Side-chain changes in an antibody Fv modelled against a DUF4258 domain-containing protein

The target was a DUF4258 domain-containing protein from Bacteroidota.

Target sequence: MNFEFSKHAIDQIEHRFISKEMVLSVVLHPDSIVDQDETTRIYSKLVDEDSKFYLYRVFVNYLKDPLVIITAYRTSKIKRYGY

Starting Fv, numbered sequentially along each chain: VH: QVQLVQSGAEVKKPGSSVKVSCKASGGTISYPPTSWVRQAPGQGLEWMGWIDLIHGKTNYAQKFQGRVIITADESSNTAYMELNSLKSEDTAVYYCAKEPSRRKSPNTIIYGHGMGIWGQGTMVTVSS VL: DIVLTQTPLSLPVSLGDQASISCRSSQSLSSSSGYSELHWYLQKPGQSPKLLIYKVSNRASGVPDRFSGSGSGTDFTLKISRVEAEDLGVYFCSQLSITAVITFGAGTKLELK

This is the structural model for those sequences.
Amino acid sequence: MNFEFSKHAIDQIEHRFISKEMVLSVVLHPDSIVDQDETTRIYSKLVDEDSKFYLYRVFVNYLKDPLVIITAYRTSKIKRYGY
Amino acid sequence: QVQLVQSGAEVKKPGSSVKVSCKASGGTISYPPTSWVRQAPGQGLEWMGWIDLIHGKTNYAQKFQGRVIITADESSNTAYMELNSLKSEDTAVYYCAKEPSRRKSPNTIIYGHGMGIWGQGTMVTVSS
Amino acid sequence: DIVLTQTPLSLPVSLGDQASISCRSSQSLSSSSGYSELHWYLQKPGQSPKLLIYKVSNRASGVPDRFSGSGSGTDFTLKISRVEAEDLGVYFCSQLSITAVITFGAGTKLELK
């Protein structure tokens, strides 16, 4: 089974300077997986980037085959997500 | 706690195949991924591949690509590793291993890191 | 694949000694284009490997505080502040690459002099 990126996800990660490889890394070996609703799953991973921690959040439509990455972002506001 | 229990030792002839099972209890085989790692007598650890049922993916070490097949059955909570075209060099102990996880809430799973859960190992001897 | 080089391959010690084991990777594990995980395992004779340290410096559950891990980039170290008899065995470093490939170092045998 392969992952596909939506057009929106491609635009967003390019704008945010996040590589496809990093997004796939978050999905394949996350810190946590949250089923947000009946269609959307959120993968989160804390990543150390040059001695600063960021939480990556990747949104996936998990009812699709192949699975579709909807969007991704990173945030330094890690306490908001229980980190 | 998840426990992994493997099938028993096997003696095989060159050219044949072996299929080793790894049954999970106290948790699911489906996530995090289950890896297979082997160790020839007196040698180090060699990763063979993993299976990730929640994402429907497998990943194999390049050395074993084309000879190893890793599968899993959710209903029996069991992973399998099949190694084909056996040679004497394939004589080893075969381990299954996985990262721990815990369910924080009905909709949230927390993954651990590193292979903290190991099966007891399965000796496979390939001799003529 | 990322190659992990462990030194020494054999480390003779007396009980109570400090021990230090090195793991060097063929490429950086903390590059801005990728992220890899570095772990340490102990295998005692006749037993399955046991996770000691995950993600460079985090002790696994039940691991005594005499074990510590450190490092970054390509150079990583496992230290034992005072070796006890139960610490004898073979230590392996491992890494999980951004493409989810796992490799192990060749191992360091910690043994009595």

All structures and binding outcomes described here were predicted by computation, and none was measured.

Round 1 made the change heavy I109->L in CDR-H3, where the isoleucine formed a main-chain hydrogen bond with target I33. For predicted binding, the change was beneficial, and the variant became the baseline, the design on which later changes were built and judged. Leucine kept the hydrogen bond and also packed against target I33. Heavy I110 gained contact with target S32 and light S32 with target E49, while packing was lost between heavy N107 and target D35 and between light I98 and target S25. Moving the side-chain branch away from the backbone probably gave a better fit along this target strand.

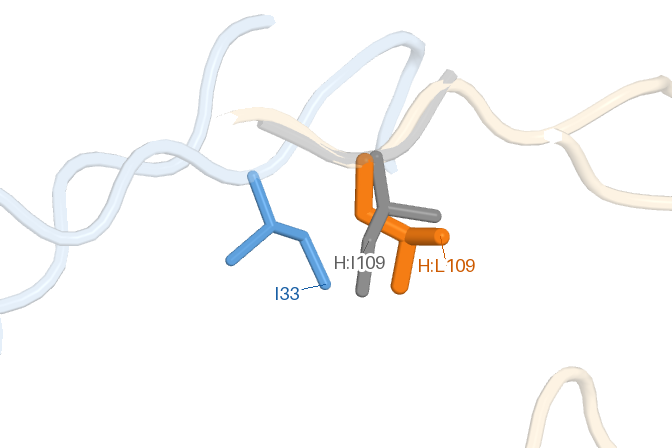
Heavy I109->L beside target I33, with the old side chain in gray, the new one in orange and the target in blue. Dashes in these pictures mark polar contacts in a single prediction; the text counts only contacts that most of the models share.

Round 2 tested light I98->L in CDR-L3, where the isoleucine rested against target helix residues E21 and M22. With this change, the Fv was predicted to rank alongside the baseline, which was retained. Leucine met the same residues, suggesting that this patch accepted either aliphatic shape.

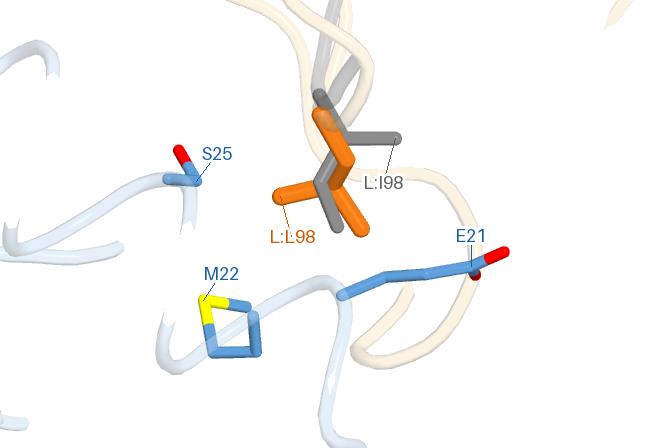
Light I98->L with target E21, M22 and S25.

Round 3 introduced heavy T108->L, replacing a CDR-H3 threonine that lay against target V34. Modelled affinity slipped, and the change was dropped. Leucine only grazed target S32, I33 and V34, and the contacts of heavy I110 with target S32 and light S32 with target E49 disappeared. The small, beta-branched threonine may have better suited an extended segment whose backbone paired with the target on either side of it.

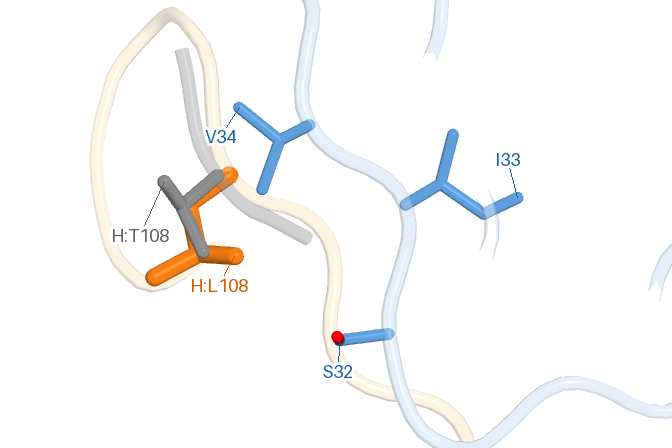
Heavy T108->L with target S32, I33 and V34.

Round 4 examined light T99->L at a CDR-L3 position that only brushed target E21. After the change, the Fv was expected to hold the target about as tightly as the baseline did, and threonine stayed. Leucine found no consistent partner on the target, so its added hydrophobic surface presumably went unused.

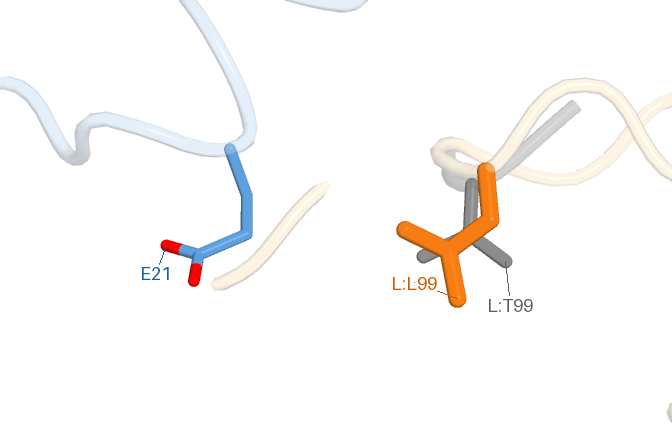
Light T99->L with target E21.

Round 5 made light L96->K in CDR-L3, where the leucine sat against target H29. Predicted binding went down sharply, and the change was discarded. Lysine still reached target H29, but heavy L109 and I110 no longer packed against target I33 and S32, and a main-chain hydrogen bond between light S30 and target D50 was lost. A charged group is costly to bury, and placing one here may have unsettled the neighbouring loops.

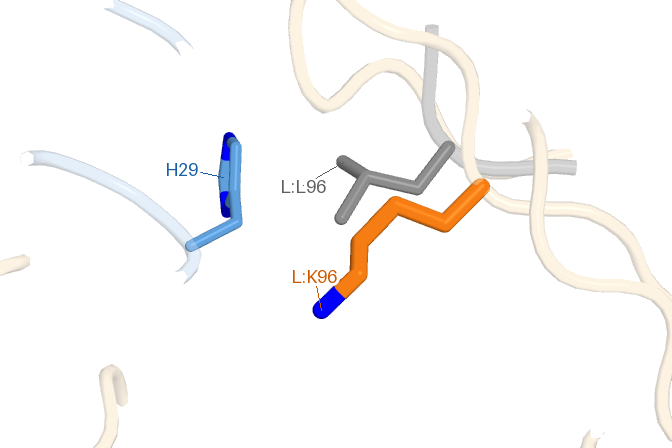
Light L96->K with target H29.

Round 6 combined heavy H55->Y + heavy Y111->R. In CDR-H2, H55 had packed against target F3 and Y43 and hydrogen-bonded to the latter. In CDR-H3, Y111 had covered target P30 and I33 and paired its backbone with that of target D31. The variant was predicted to engage the target far less strongly than the baseline did and was not kept.

Heavy Y55 preserved the histidine's contacts, reached target L67 and bonded to the backbone of target V27. Heavy R111 kept the main-chain pairing, lay against target H29 and D31, formed a salt bridge with D31 and bonded to the backbone of target P30. Heavy Y31 took up contact with target P30 and I33, but heavy H113 lost target D31, and heavy L109 lost its packing against target I33. The new polar contacts may not have repaid this rearrangement, although neither change was tested alone.

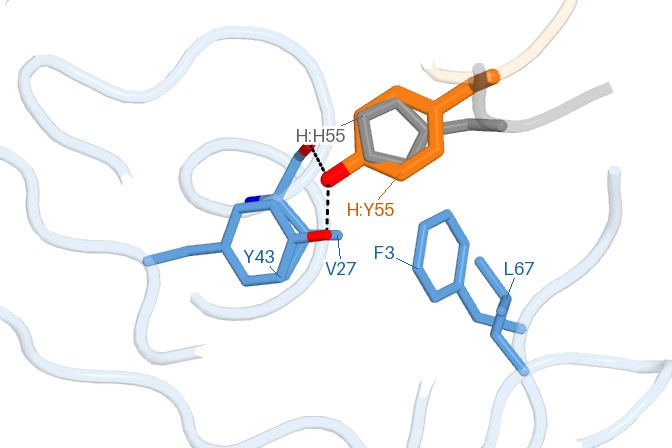
Heavy H55->Y with target F3, V27, Y43 and L67.

Round 7 tested light S31->N in CDR-L1, where the serine made marginal contact with target D50. The change was detrimental to computed binding and was set aside. Asparagine skimmed target D48, E49 and D50, while the adjacent light S32 lost its contact with target E49. The larger side chain possibly displaced the loop without forming a firm interaction of its own.

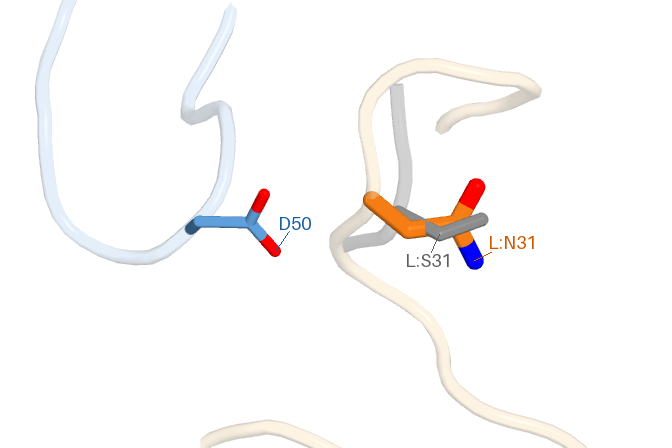
Light S31->N with target D50.

Round 8 introduced heavy K57->L in CDR-H2, where the lysine leaned on target L28. The resulting Fv ranked above the baseline as a predicted binder and replaced it. Leucine retained target L28 and added packing against target M1, N2 and F3. This largely nonpolar patch probably suited a branched hydrocarbon better than a flexible, charged side chain.

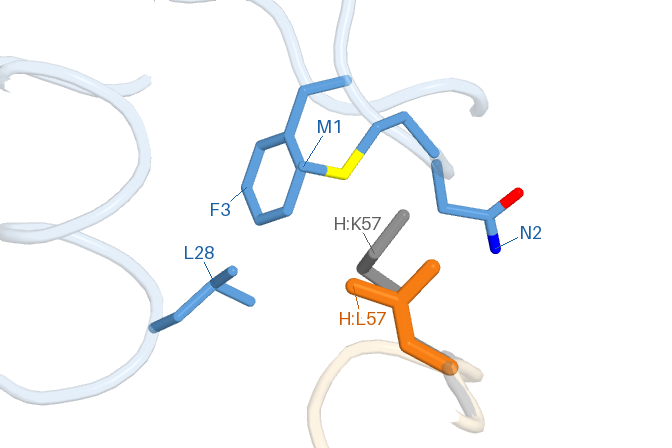
Heavy K57->L with target M1, N2, F3 and L28.

Round 9 paired heavy L109->Y + light S32->P. The leucine had both packed against target I33 and bonded to its backbone, and the serine had contacted target E49. Predicted affinity fell steeply, so the baseline stood. Tyrosine kept only the main-chain bond, and proline made just a glancing contact with target D50. Heavy Y111 gained packing against target D31, but light S30 and K55 lost their hydrogen bonds to the backbone of target D50 and L46, respectively. The aromatic ring may have fitted poorly, or proline may have distorted CDR-L1, and the two effects could not be separated.

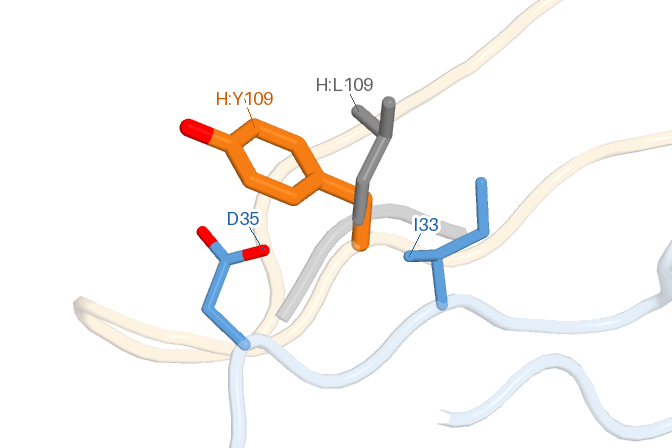
Heavy L109->Y with target I33 and D35.

Round 10 applied light I98->L to the updated baseline, in which the isoleucine still lay against target E21 and M22. In the model, the Fv then held the target about as tightly as before, and the change was not adopted. Leucine reproduced the isoleucine's contacts, as in round 2.

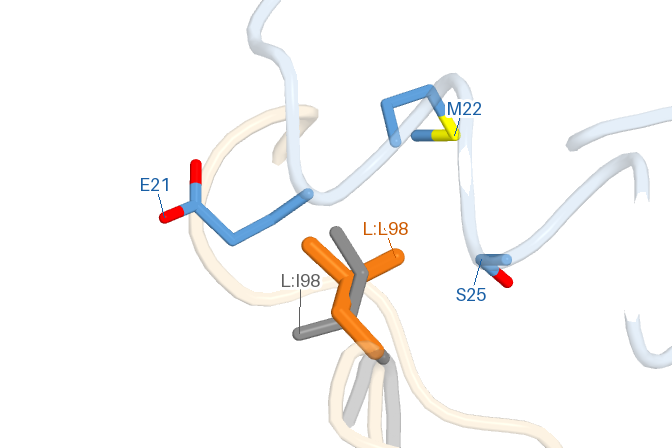
Light I98->L beside target E21, M22 and S25.

Round 11 combined light S32->L + light L96->A, replacing residues that touched target E49 and H29, respectively. Computed binding went down by a large margin, and both changes were discarded. Neither new side chain kept a stable contact with the target. The salt bridge between light E37 and target K45 disappeared, as did the hydrogen bonds from light S30 and K55 to the target backbone. Alanine was probably too short to cover target H29, and leucine may have been too bulky for its place in CDR-L1, but their shares of the loss were unresolved.

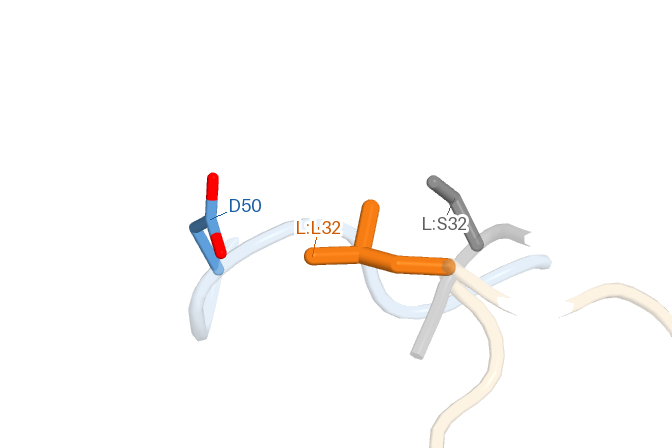
Light S32->L near target D50, with the earlier Fv superimposed on the variant's pose.

Round 12 made heavy I54->L + light A100->I. The CDR-H2 isoleucine had lightly touched target R41, and the CDR-L3 alanine had brushed target L28 and H29. The variant was predicted to engage the target more strongly than the baseline did, and both changes were carried forward. Their own contacts remained faint, extending to target I33 for heavy L54 and target S25 for light I100. Elsewhere, heavy H55 gained packing against target L28, and heavy E99 both packed against and hydrogen-bonded to target H29, although light K55 lost its bond to target L46. The benefit may therefore have come indirectly from better seating of the Fv, and it could not be assigned to either change alone.

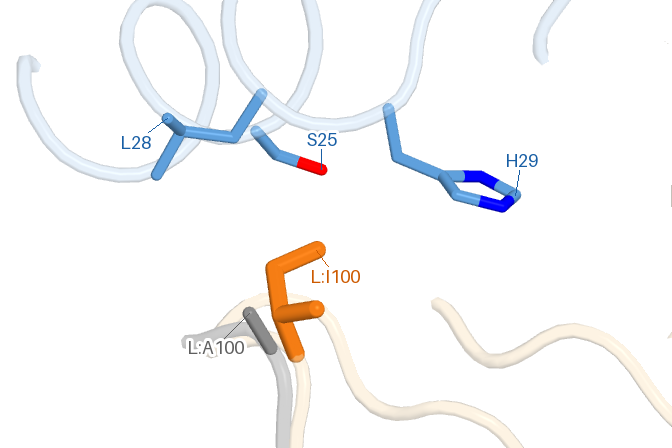
Light A100->I with target S25, L28 and H29.

Round 13 made light I98->L in this new setting, where the isoleucine again contacted target E21 and M22. The change was neutral for predicted binding, and isoleucine was retained. Leucine additionally reached target S25, while heavy L57 gained packing against target M1 and light I100 against target L28. The contacts did not explain why these additions brought no advantage.

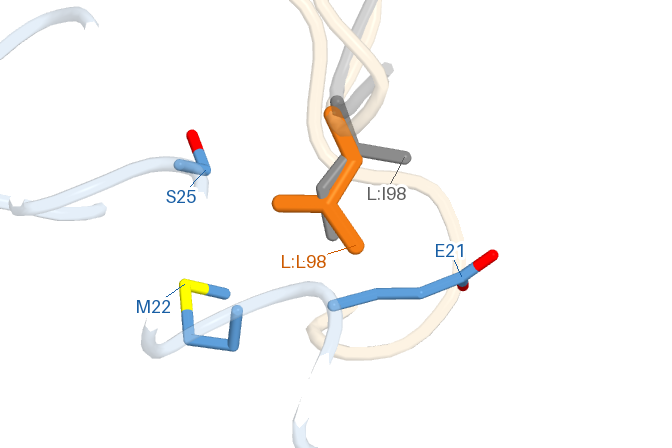
Light I98->L alongside target E21, M22 and S25.

Round 14 tested heavy E99->D + heavy L109->P, both in CDR-H3. The glutamate had packed against and bonded to target H29, and the leucine had engaged target I33 through both side chain and backbone. The variant ranked far below the baseline in the predictions and was rejected. It could not be placed reliably on the target, so its contacts were unknown. Proline lacks the amide hydrogen used in strand pairing, and aspartate has a shorter reach than glutamate, so either could have contributed.

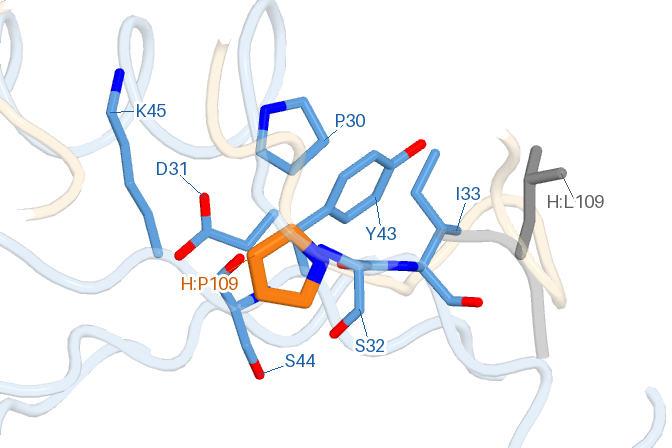
Heavy L109->P with target P30 to I33 and Y43 to K45, with the variant superimposed on the earlier design's pose.

Round 15 combined heavy E99->H + heavy I110->S, replacing the glutamate bonded to target H29 and a CDR-H3 isoleucine that rested on target S32. Expected affinity dropped greatly, and the baseline was kept. No dependable binding arrangement emerged. Loss of the carboxylate beside target H29 and loss of nonpolar bulk beside the strand were both plausible causes, but neither was isolated.

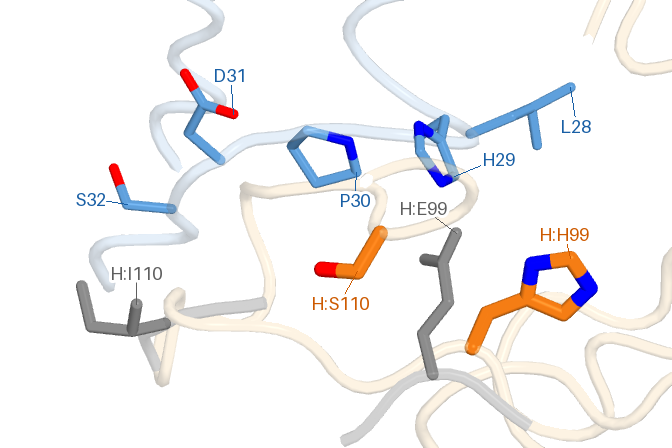
Heavy E99->H + heavy I110->S with target L28 to S32, with the variant superimposed on the earlier design's pose.

The best design overall came from round 12 and carried heavy I54->L + heavy K57->L + heavy I109->L + light A100->I. It ranked far above the starting Fv in predicted binding, and its interface was modelled with confidence.

Final Fv: VH: QVQLVQSGAEVKKPGSSVKVSCKASGGTISYPPTSWVRQAPGQGLEWMGWIDLLHGLTNYAQKFQGRVIITADESSNTAYMELNSLKSEDTAVYYCAKEPSRRKSPNTLIYGHGMGIWGQGTMVTVSS VL: DIVLTQTPLSLPVSLGDQASISCRSSQSLSSSSGYSELHWYLQKPGQSPKLLIYKVSNRASGVPDRFSGSGSGTDFTLKISRVEAEDLGVYFCSQLSITIVITFGAGTKLELK

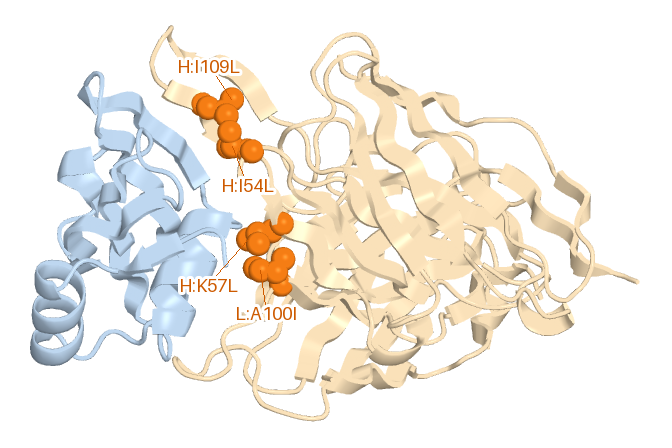
The whole final complex, with the target in pale blue, the Fv in pale orange and the side chains that differ from the start as orange spheres.

Taken together, the predictions favored a CDR-H3 running along the target strand from D31 to D35, held by main-chain hydrogen bonds from heavy N107, L109 and Y111. Leucine was preferred to isoleucine at heavy 109, and threonine to leucine at heavy 108. The favored design also kept nonpolar heavy I110 on target S32, aromatic heavy Y111 over target P30 and I33, and heavy H113 bonded to target D31.

Around target H29, the models favored hydrophobic light L96 together with hydrogen bonds from acidic heavy E99 and light E37. The patch formed by target F3, L28 and Y43 was served by heavy H55 and by leucine rather than lysine at heavy 57, while heavy L54 and light I100 were supported only as a pair. Small serines in CDR-L1 appeared to suit target E49 and D50, and light 98 accepted isoleucine or leucine equally.

The predictions argued directly against lysine at light 96, leucine at heavy 108 and asparagine at light 31. With less certainty, because the changes came in pairs, they also disfavored tyrosine or proline at heavy 109, proline or leucine at light 32, alanine at light 96, and the replacements tried at heavy 55, 99, 110 and 111. Added contacts alone did not ensure better predicted binding, and the gains came from modest aliphatic changes that left the strand pairing intact.